# Designing an antibody Fv against SepF

The target is cell division protein SepF from Methanobrevibacter.

Target sequence: MSFIDTLKRSLGFDEETREPVTSEYADDILENDFYIAPEQPFYEIILIRPRTVDDMDYVFDQIVEENNPVIVDLAFLENEGPDPFQMAGEKIKILRKEYKAEAISLCKGPDKNMIILTPPRIKIIKKE

Starting Fv, numbered sequentially along each chain: VH: QVQLKQSDAELVKPGASVKISCKASGYNSRRSFMHWVKQKPEQGLDWIGYIFPGSGFTKYNEKFKDKVTLTADKSSSTASMHLNSLTSEDSAVYFCKRMFRDHEYWGQGTTLTVSS VL: DILMTQSHKFMSTSVGDRVSITCKASQDIGNDLAWYQQKPGRSPKVLIYSARLRATGVPDRFTGSGSGTDFTLTISNVQSEDLTDYFCQQDYDDPWTFGVGTKLELK

Backbone model:
């Protein structure tokens, strides 16, 4: 199995795009008689570019303990070589399998390889 | 320091039921699964299933779905495995396992002996 | 279920030797394979995850290799504490399954 194929499997790209239009716009705040405010005062989306594999510990803590989405730019680790990149991929796999996080690629270019990781309570909706 | 402490060895008769417990200490995230594994010397290791202590969600290996019930008590940081209708085939060492980040932590094992 | 086969239940070796333990999956599992060590009366300890990545604190003499269906754990410069049991395990698909183990013995 190629290195690229291993990464794609680790990230778990979702190929399905058939979401009903009305379900994408379903109002999840929409009790006309009352409004239930979120318990958190703010939602944070964390952006990090790990420079070592150990920087992924912060990503774990944000997803698992803080319930925050994280945008991870893997470009630095990818440039360090196949081993650091594969180790980061394995940690993302653990987040997906053991913690039910979602992972979706945002962009890939010469100096960036960005994915978004979300905790189970935050669903990513792809709108075409 | 993360630790998983399991209940003591059990000697039980066929047809009985038993509860094996696993208490987490040190770090105990409600957002990581507690896994259970069976080990027989001749047959190796079998994954039994897991429980998500936060919600109580469980998943079972089909092989064990009619034998095993997994529960968790968040207030005591204790997960439990209930085995019913015991036979000699259930004699084994049972382990609990969980993750903290990417590190695995195993209980010490609980030996179950089913004997007439 | 994915069957994990370790072809040798026992292997004889000497301290200082190099030994290789094999594991075969019944289908392509990519790199989704772990190697465990288990000493008598103890719980399993992960040595290698993702086929080749050494777990924290595991000595360099333990090396994992392979992908797809054929996997190998290699122990170079065998130490006396290495004369114990080794299992492979796949986490590609539920249910997770284990090899029956290979016991390293003194020649």

All structures and binding outcomes here are computer predictions rather than measurements.

## 1. Heavy-chain 31 and 99

The first candidate changes heavy-chain arginine 31 to lysine in CDR-H1 and methionine 99 to tyrosine in CDR-H3. Neither old residue has contacts we can assign, because the starting Fv has no reliable pose.

Computed binding goes up, and this becomes the baseline. Lys31 lies against target Val64 and hydrogen-bonds to its backbone. Heavy-chain Tyr99 packs against target Ile94, Glu98 and Tyr99, with a backbone hydrogen bond to the last. Its ring plausibly helps seat the loop, though either mutation could account for the gain.

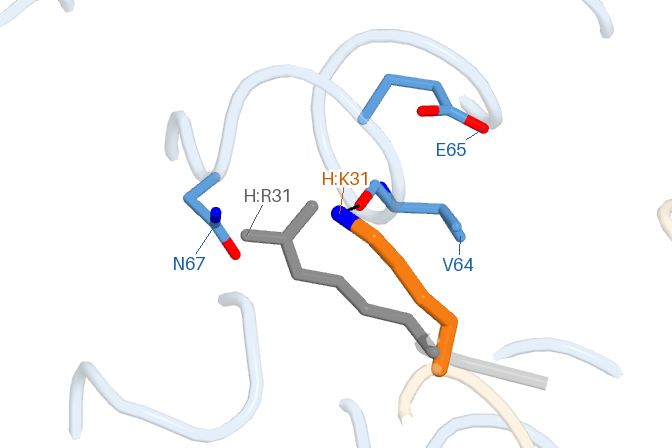
Heavy-chain arginine 31 to lysine near target Val64, Glu65 and Asn67, with the old side chain gray, the new one orange and the target blue. The close-ups each come from a single predicted structure, whose polar contacts are dashed; the text follows the consensus of the predictions, so the two can differ.

## 2. Heavy-chain 33 and light-chain 91

Next come heavy-chain phenylalanine 33 to tryptophan and light-chain aspartate 91 to glutamate. Phe33 rests on target Lys97, Glu98 and Lys100, sharing a main-chain hydrogen bond with Glu98. Asp91, in CDR-L3, has a salt bridge to target Lys93 and a backbone hydrogen bond to Lys97.

The result is a much poorer predicted binder, without a dependable pose. Both side chains grow, so crowding at either site is possible.

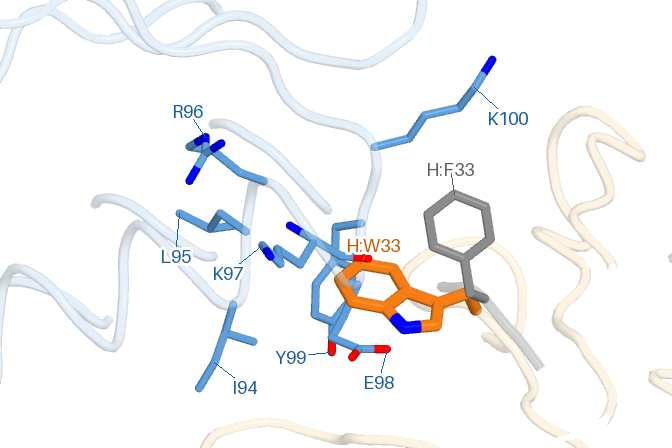
Heavy-chain phenylalanine 33 to tryptophan, overlaid on the earlier pose, beside target Lys97, Glu98 and Lys100.

## 3. Heavy-chain 32 and 57

Here the heavy-chain mutations are serine 32 to lysine and phenylalanine 57 to tyrosine. Ser32 sits against target Tyr99, while Phe57, in CDR-H2, only grazes target Lys100.

Computed binding falls sharply and the docking becomes uncertain. I suspect the long, charged lysine in a space a serine filled, but it is not tested alone.

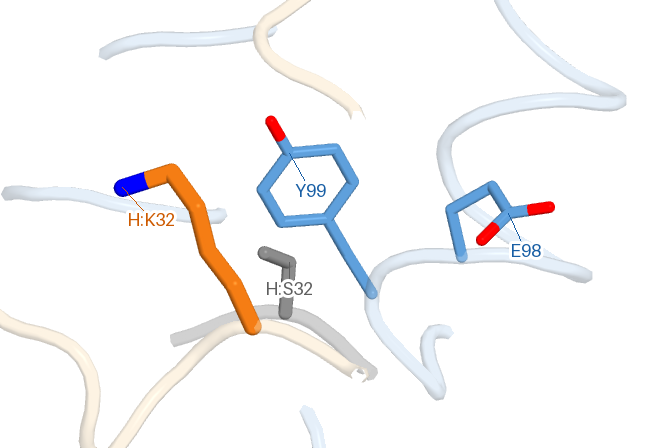
Heavy-chain serine 32 to lysine, overlaid on the earlier pose, near target Glu98 and Tyr99.

## 4. Heavy-chain 27, 57 and 100, and light-chain 50

This candidate combines heavy-chain tyrosine 27 to valine, phenylalanine 57 to tyrosine and phenylalanine 100 to tyrosine with light-chain serine 50 to glutamate. Tyr27 has no consistent contact, and Phe57 and Phe100 brush target Lys100 and Tyr99, respectively. Ser50, in CDR-L2, hydrogen-bonds to target Gln86 and Glu90.

It is a far poorer predicted binder, with no trustworthy pose. Placing a carboxylate beside target Glu90 could be repulsive, although the other mutations may contribute.

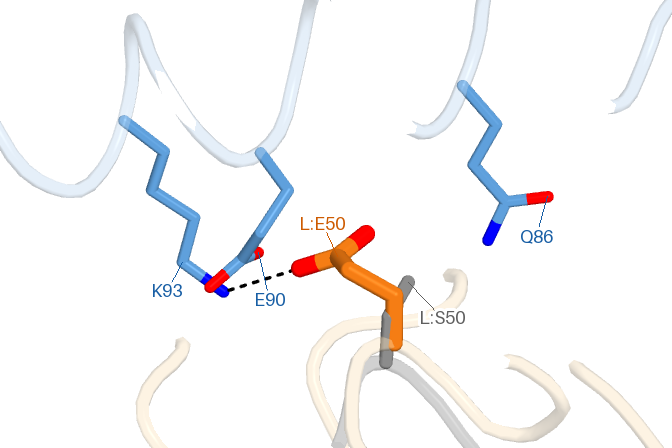
Light-chain serine 50 to glutamate, with target Gln86, Glu90 and Lys93.

## 5. Heavy-chain 33

Heavy-chain phenylalanine 33 to leucine replaces the ring that lies across target Lys97, Glu98 and Lys100.

Computed binding rises, so leucine enters the baseline. It keeps the main-chain bond to Glu98 and the packing on Glu98 and Lys100. Elsewhere, heavy-chain Lys31 reaches target Tyr99, heavy-chain Tyr50 hydrogen-bonds to target Lys100, and light-chain Tyr92 gains a backbone hydrogen bond to target Lys97. The smaller side chain probably lets the neighboring loops settle closer.

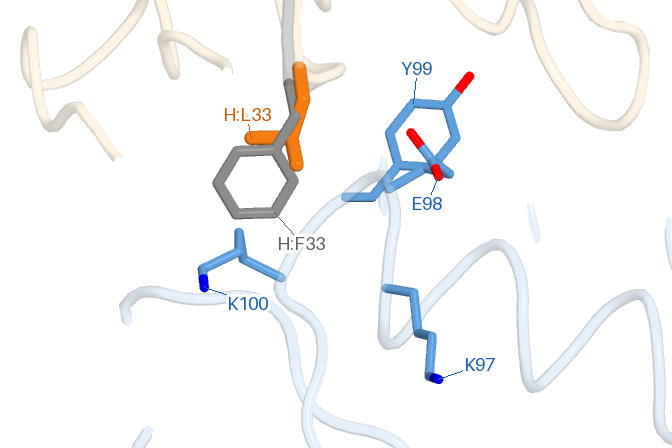
Heavy-chain phenylalanine 33 to leucine beside target Lys97, Glu98, Tyr99 and Lys100.

## 6. Heavy-chain 102

The mutation is heavy-chain aspartate 102 to serine, in CDR-H3. The aspartate touches target Phe60 and forms a salt bridge with Lys91, but also lies close to target Asp57.

This is a better predicted binder and the new baseline. Ser102 still meets Phe60 and now hydrogen-bonds to Lys91. Neighboring heavy-chain Arg101 trades a hydrogen bond to the backbone of target Asp57 for packing against that residue. Removing a negative charge near Asp57 apparently outweighs losing the salt bridge.

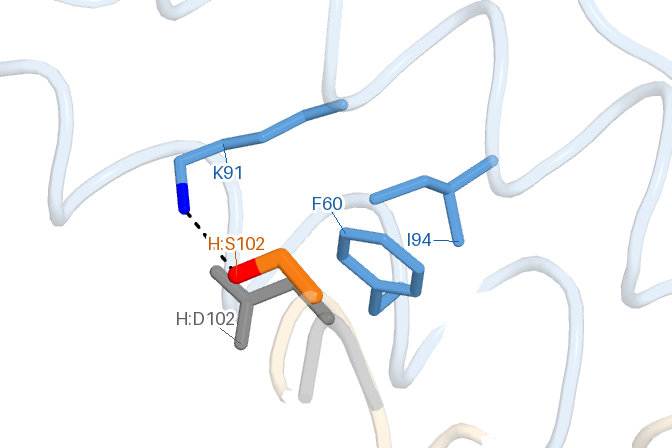
Heavy-chain aspartate 102 to serine, with target Phe60, Lys91 and Ile94.

## 7. Light-chain 50

With light-chain serine 50 to tyrosine, we change a residue that makes both backbone and side-chain hydrogen bonds with target Gln86.

Computed binding goes down. The ring lies against Gln86 and Glu90, but both hydrogen bonds are gone. This polar patch of helix seems to suit a small hydroxyl better than a broad aromatic surface.

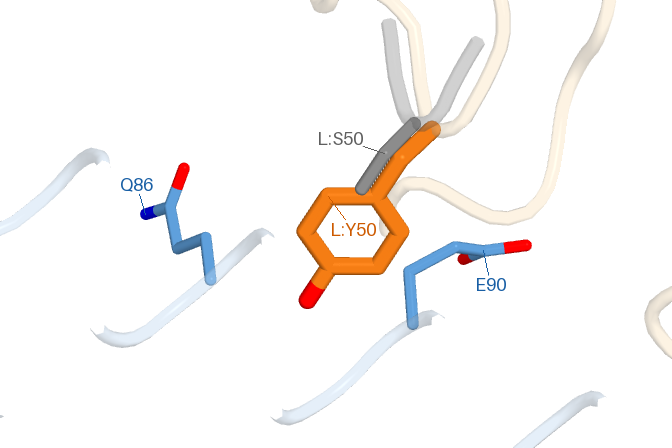
Light-chain serine 50 to tyrosine beside target Gln86 and Glu90.

## 8. Light-chain 32

Now take light-chain aspartate 32 to asparagine, in CDR-L1. The aspartate pairs with target Lys93 while sitting near the like charge of target Glu90.

The candidate is a poorer predicted binder. Asn32 retains only a neutral partner's hydrogen bond to Lys93. Since the shape hardly changes, the salt bridge is probably worth more than the repulsion costs, the opposite balance from heavy-chain 102.

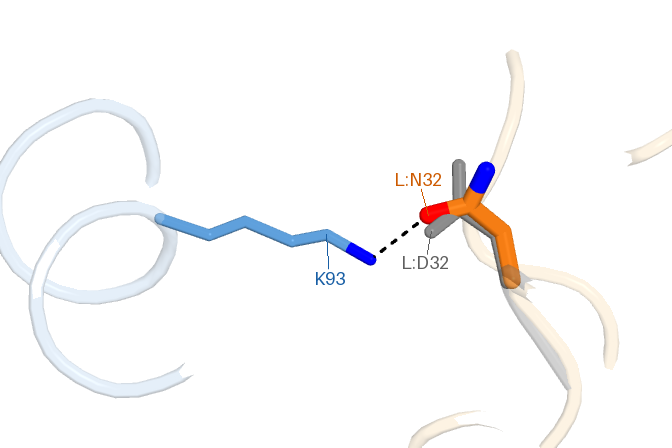
Light-chain aspartate 32 to asparagine near target Lys93, with the old binder overlaid on the new pose.

## 9. Heavy-chain 100 and 102, and light-chain 31 and 32

Heavy-chain phenylalanine 100 to glutamate and serine 102 to arginine accompany light-chain asparagine 31 to tyrosine and aspartate 32 to leucine. Phe100 and Asn31 lightly touch target Tyr99 and Gln86, respectively. Ser102 contacts target Phe60 and Lys91, and Asp32 holds target Lys93.

Computed binding drops steeply, leaving no credible pose. Leucine cannot form the Lys93 salt bridge, and arginine would bring positive charge toward Lys91, but I cannot apportion the loss.

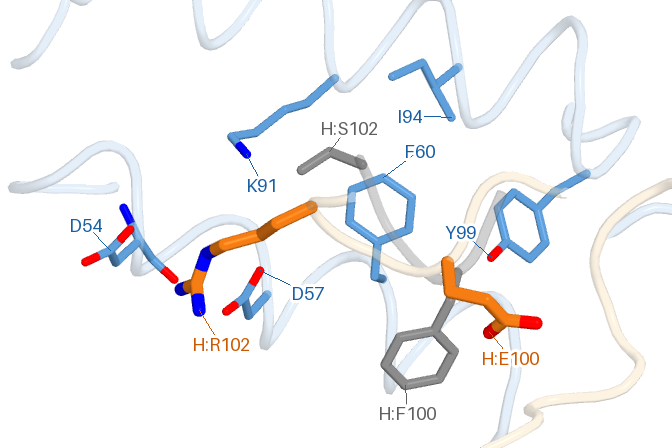
Heavy-chain serine 102 to arginine and phenylalanine 100 to glutamate, overlaid on the earlier pose, near target Asp57, Phe60, Lys91 and Tyr99.

## 10. Heavy-chain 50 and light-chain 32

This pair is heavy-chain tyrosine 50 to methionine and light-chain aspartate 32 to glycine. Tyr50, in CDR-H2, packs against and hydrogen-bonds to target Lys100, and Asp32 pairs with target Lys93.

We get a much poorer predicted binder that cannot be placed with confidence. Each mutation removes a polar partner from a target lysine, and either loss could matter.

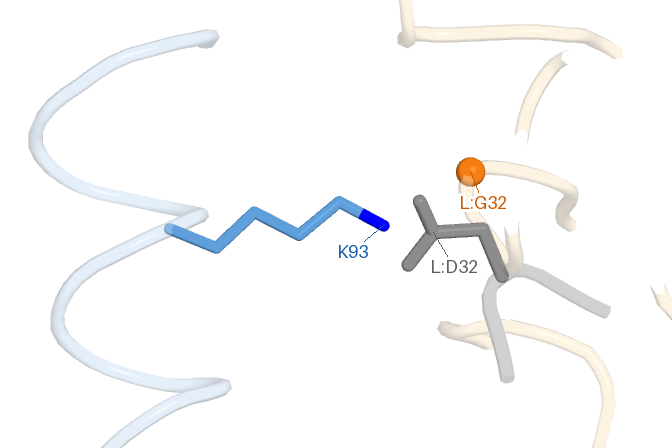
Light-chain aspartate 32 to glycine near target Lys93.

## 11. Heavy-chain 32, 52, 57 and 101

The heavy chain takes serine 32 to alanine, phenylalanine 52 to tyrosine, phenylalanine 57 to tyrosine and arginine 101 to tyrosine. Ser32 rests on target Tyr99 and Phe52 on target Lys100, while Phe57 has no lasting contact. Arg101 packs on target Asp57 and Phe60, forms salt bridges with Asp57 and Asp61, and makes a backbone hydrogen bond to target Tyr99.

Computed binding goes up, and all four join the baseline. Ala32 keeps its packing, Tyr52 skims target Pro120, and Tyr57 stays out of contact. Tyr101 spreads over target Phe60, Asp61 and Val64, hydrogen-bonds to Asp61 and keeps the backbone bond. Its ring may fit this partly hydrophobic helix well enough to replace the salt bridges, though the credit belongs to the set.

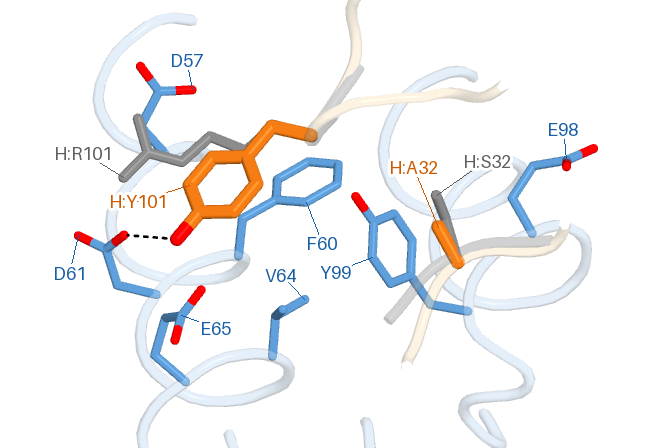
Heavy-chain arginine 101 to tyrosine and serine 32 to alanine near target Phe60, Asp61, Val64 and Tyr99, with the old binder overlaid on the new pose.

## 12. Heavy-chain 33, 57, 99 and 101

These heavy-chain mutations are leucine 33 to phenylalanine, tyrosine 57 to leucine, tyrosine 99 to phenylalanine and tyrosine 101 to threonine. Leu33 contacts target Glu98 and Lys100, and Tyr57 has no regular partner. Heavy-chain Tyr99 packs on target Ile94 and Glu98, while Tyr101 covers target Phe60, Asp61 and Val64.

Computed binding goes far down, and the pose is no longer reliable. Phenylalanine at 33 has already fared worse than leucine, and threonine is probably too short to cover the helix as Tyr101 does.

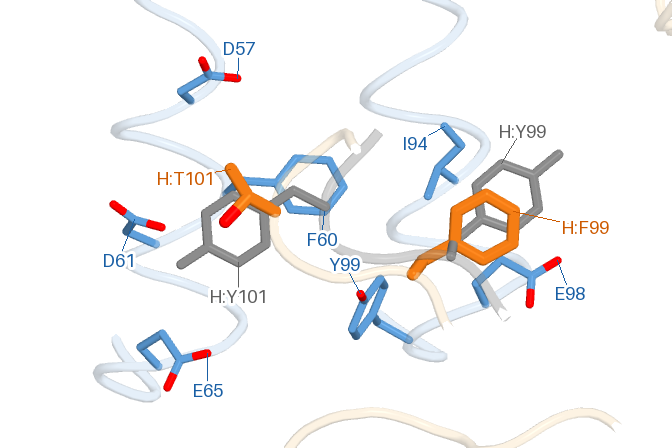
Heavy-chain tyrosine 101 to threonine and tyrosine 99 to phenylalanine, with target Phe60, Asp61, Ile94, Glu98 and Tyr99.

## 13. Heavy-chain 31

Heavy-chain lysine 31 to arginine restores the starting residue. The lysine packs against target Val64 and Tyr99 and hydrogen-bonds to the Val64 backbone.

That makes a poorer predicted binder. Arginine only brushes target Val64, Asn67, Glu98 and Tyr99. The charge is the same, so lysine's advantage likely lies in how its slimmer tip fits.

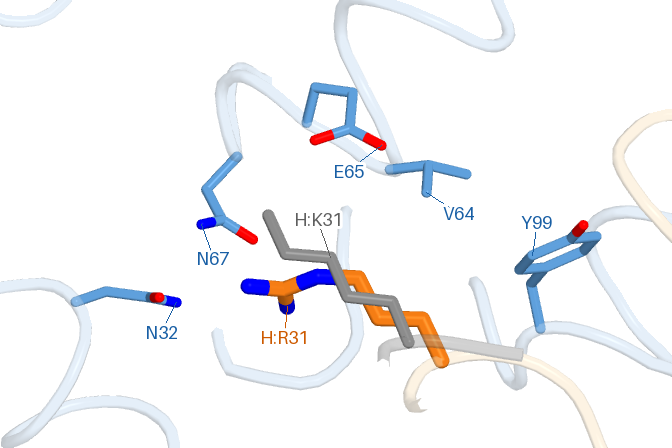
Heavy-chain lysine 31 to arginine near target Val64, Glu65, Asn67 and Tyr99.

## 14. Light-chain 32

Light-chain aspartate 32 to tyrosine puts a ring in place of the carboxylate that pairs with target Lys93 near Glu90.

The drop in computed binding is large. Tyr32 merely packs against Lys93. Light-chain Ser50 swaps a hydrogen bond to target Gln86 for one to Glu90, and light-chain Tyr92 loses its bond to target Lys97. Heavy-chain Tyr101 leaves target Val64, although Tyr52 gains packing on target Lys100. Added bulk seems to compound the loss of charge by shifting the interface.

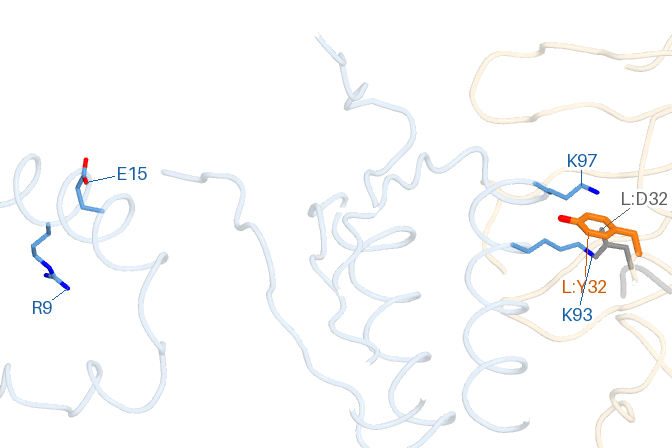
Light-chain aspartate 32 to tyrosine, with target Lys93 and Lys97.

## 15. Light-chain 52

The mutation is light-chain arginine 52 to serine, in CDR-L2. The arginine forms a salt bridge with target Asp83 and a hydrogen bond with Gln86.

Computed binding declines. Serine makes only glancing contact with Gln86, presumably lacking the reach and charge to engage Asp83.

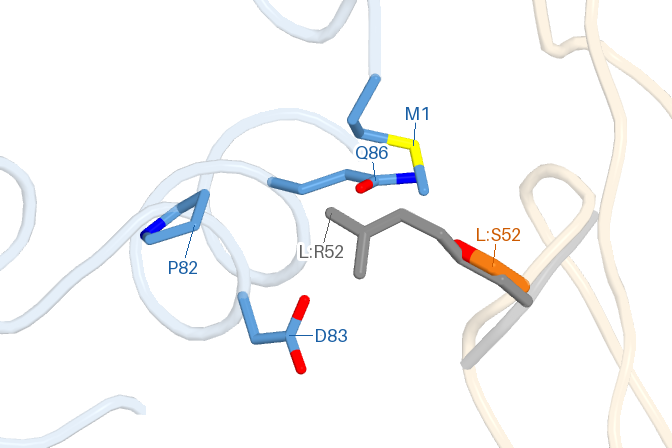
Light-chain arginine 52 to serine near target Pro82, Asp83 and Gln86.

## 16. Heavy-chain 30, 55 and 102

Here we have heavy-chain arginine 30 to serine, serine 55 to aspartate and serine 102 to tyrosine. Neither Arg30 nor Ser55 contacts the target consistently. Ser102 touches target Phe60 and hydrogen-bonds to Lys91.

A better predicted binder results, and it takes over as the baseline. Tyr102 packs among target Met56, Phe60, Lys91, Ile94 and Leu95 and hydrogen-bonds to the Met56 backbone. Ser30 just grazes target Glu65 and Tyr99, as Asp55 does Lys100.

Other heavy-chain contacts shift. Tyr52 gains packing on target Lys100 as Tyr50 loses its hydrogen bond there, Tyr99 replaces Lys31 against target Tyr99, and Tyr101 moves from target Val64 to Asp57. Filling the largely hydrophobic pocket at 102 is the likeliest source of the gain, but that mutation is not isolated.

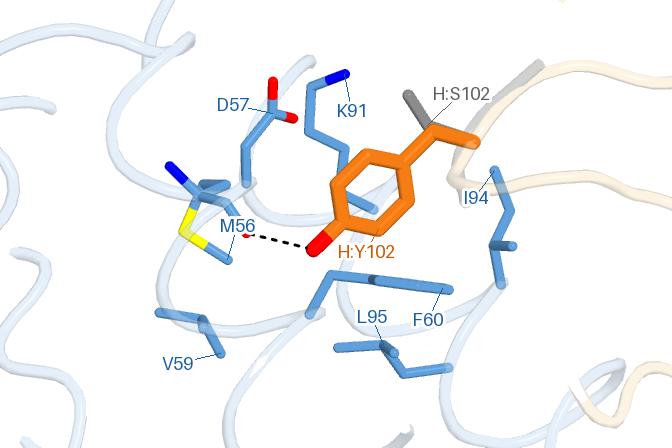
Heavy-chain serine 102 to tyrosine among target Met56, Phe60, Lys91, Ile94 and Leu95.

## 17. Heavy-chain 29, 35 and 55

This candidate makes heavy-chain serine 29 to tyrosine, histidine 35 to lysine and aspartate 55 to arginine. Ser29 and Asp55 lightly touch target Glu65 and Lys100, respectively, and His35 hydrogen-bonds to target Glu98.

It is a far poorer predicted binder. Tyr29 and Arg55 find no stable partners, yet Lys35 forms a salt bridge with Glu98, and light-chain Asp32 is no longer close to target Glu90. Arg55 may be repelled by Lys100, but the contacts do not explain so large a loss.

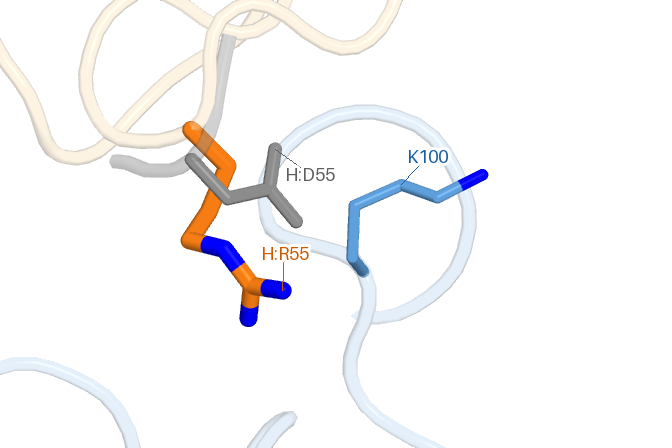
Heavy-chain aspartate 55 to arginine near target Lys100.

## What SepF wants from a binder

The best design is candidate 16, a far better predicted binder than the start, with a confidently modelled interface and an unchanged light chain.

Final sequence: VH: QVQLKQSDAELVKPGASVKISCKASGYNSSKALMHWVKQKPEQGLDWIGYIYPGDGYTKYNEKFKDKVTLTADKSSSTASMHLNSLTSEDSAVYFCKRYFYYHEYWGQGTTLTVSS VL: DILMTQSHKFMSTSVGDRVSITCKASQDIGNDLAWYQQKPGRSPKVLIYSARLRATGVPDRFTGSGSGTDFTLTISNVQSEDLTDYFCQQDYDDPWTFGVGTKLELK

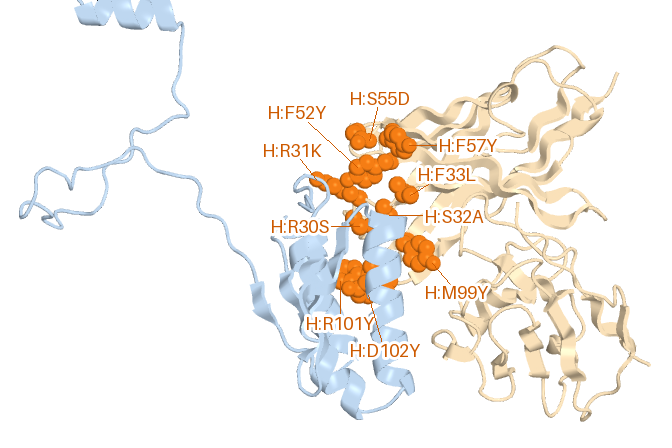
The whole final complex, with the target pale blue, the binder pale orange and side chains that differ from the start as orange spheres.

The predictions favor tyrosines at heavy-chain 99, 101 and 102, although each arrived with other mutations. They cover target Ile94 and Tyr99, the helix around Phe60 and Asp61, and the pocket by Met56 and Leu95. In CDR-H1, the preference is for lysine over arginine at 31 and leucine over phenylalanine at 33. The best design also keeps a small residue at heavy-chain 32 against target Tyr99, His35 bonded to target Glu98, and a ring at heavy-chain 52 against target Lys100.

On the light chain, the predictions favor precise polar partners: Asp32 for target Lys93, Arg52 for target Asp83, and a small serine at 50 for target Gln86 and Glu90. Light-chain Asp91 also pairs with Lys93 and, with Tyr92, makes backbone hydrogen bonds to target Lys97.

They argue against bulky rings at light-chain 32 and 50, removing the charges at light-chain 32 and 52, and an aspartate at heavy-chain 102, close to target Asp57.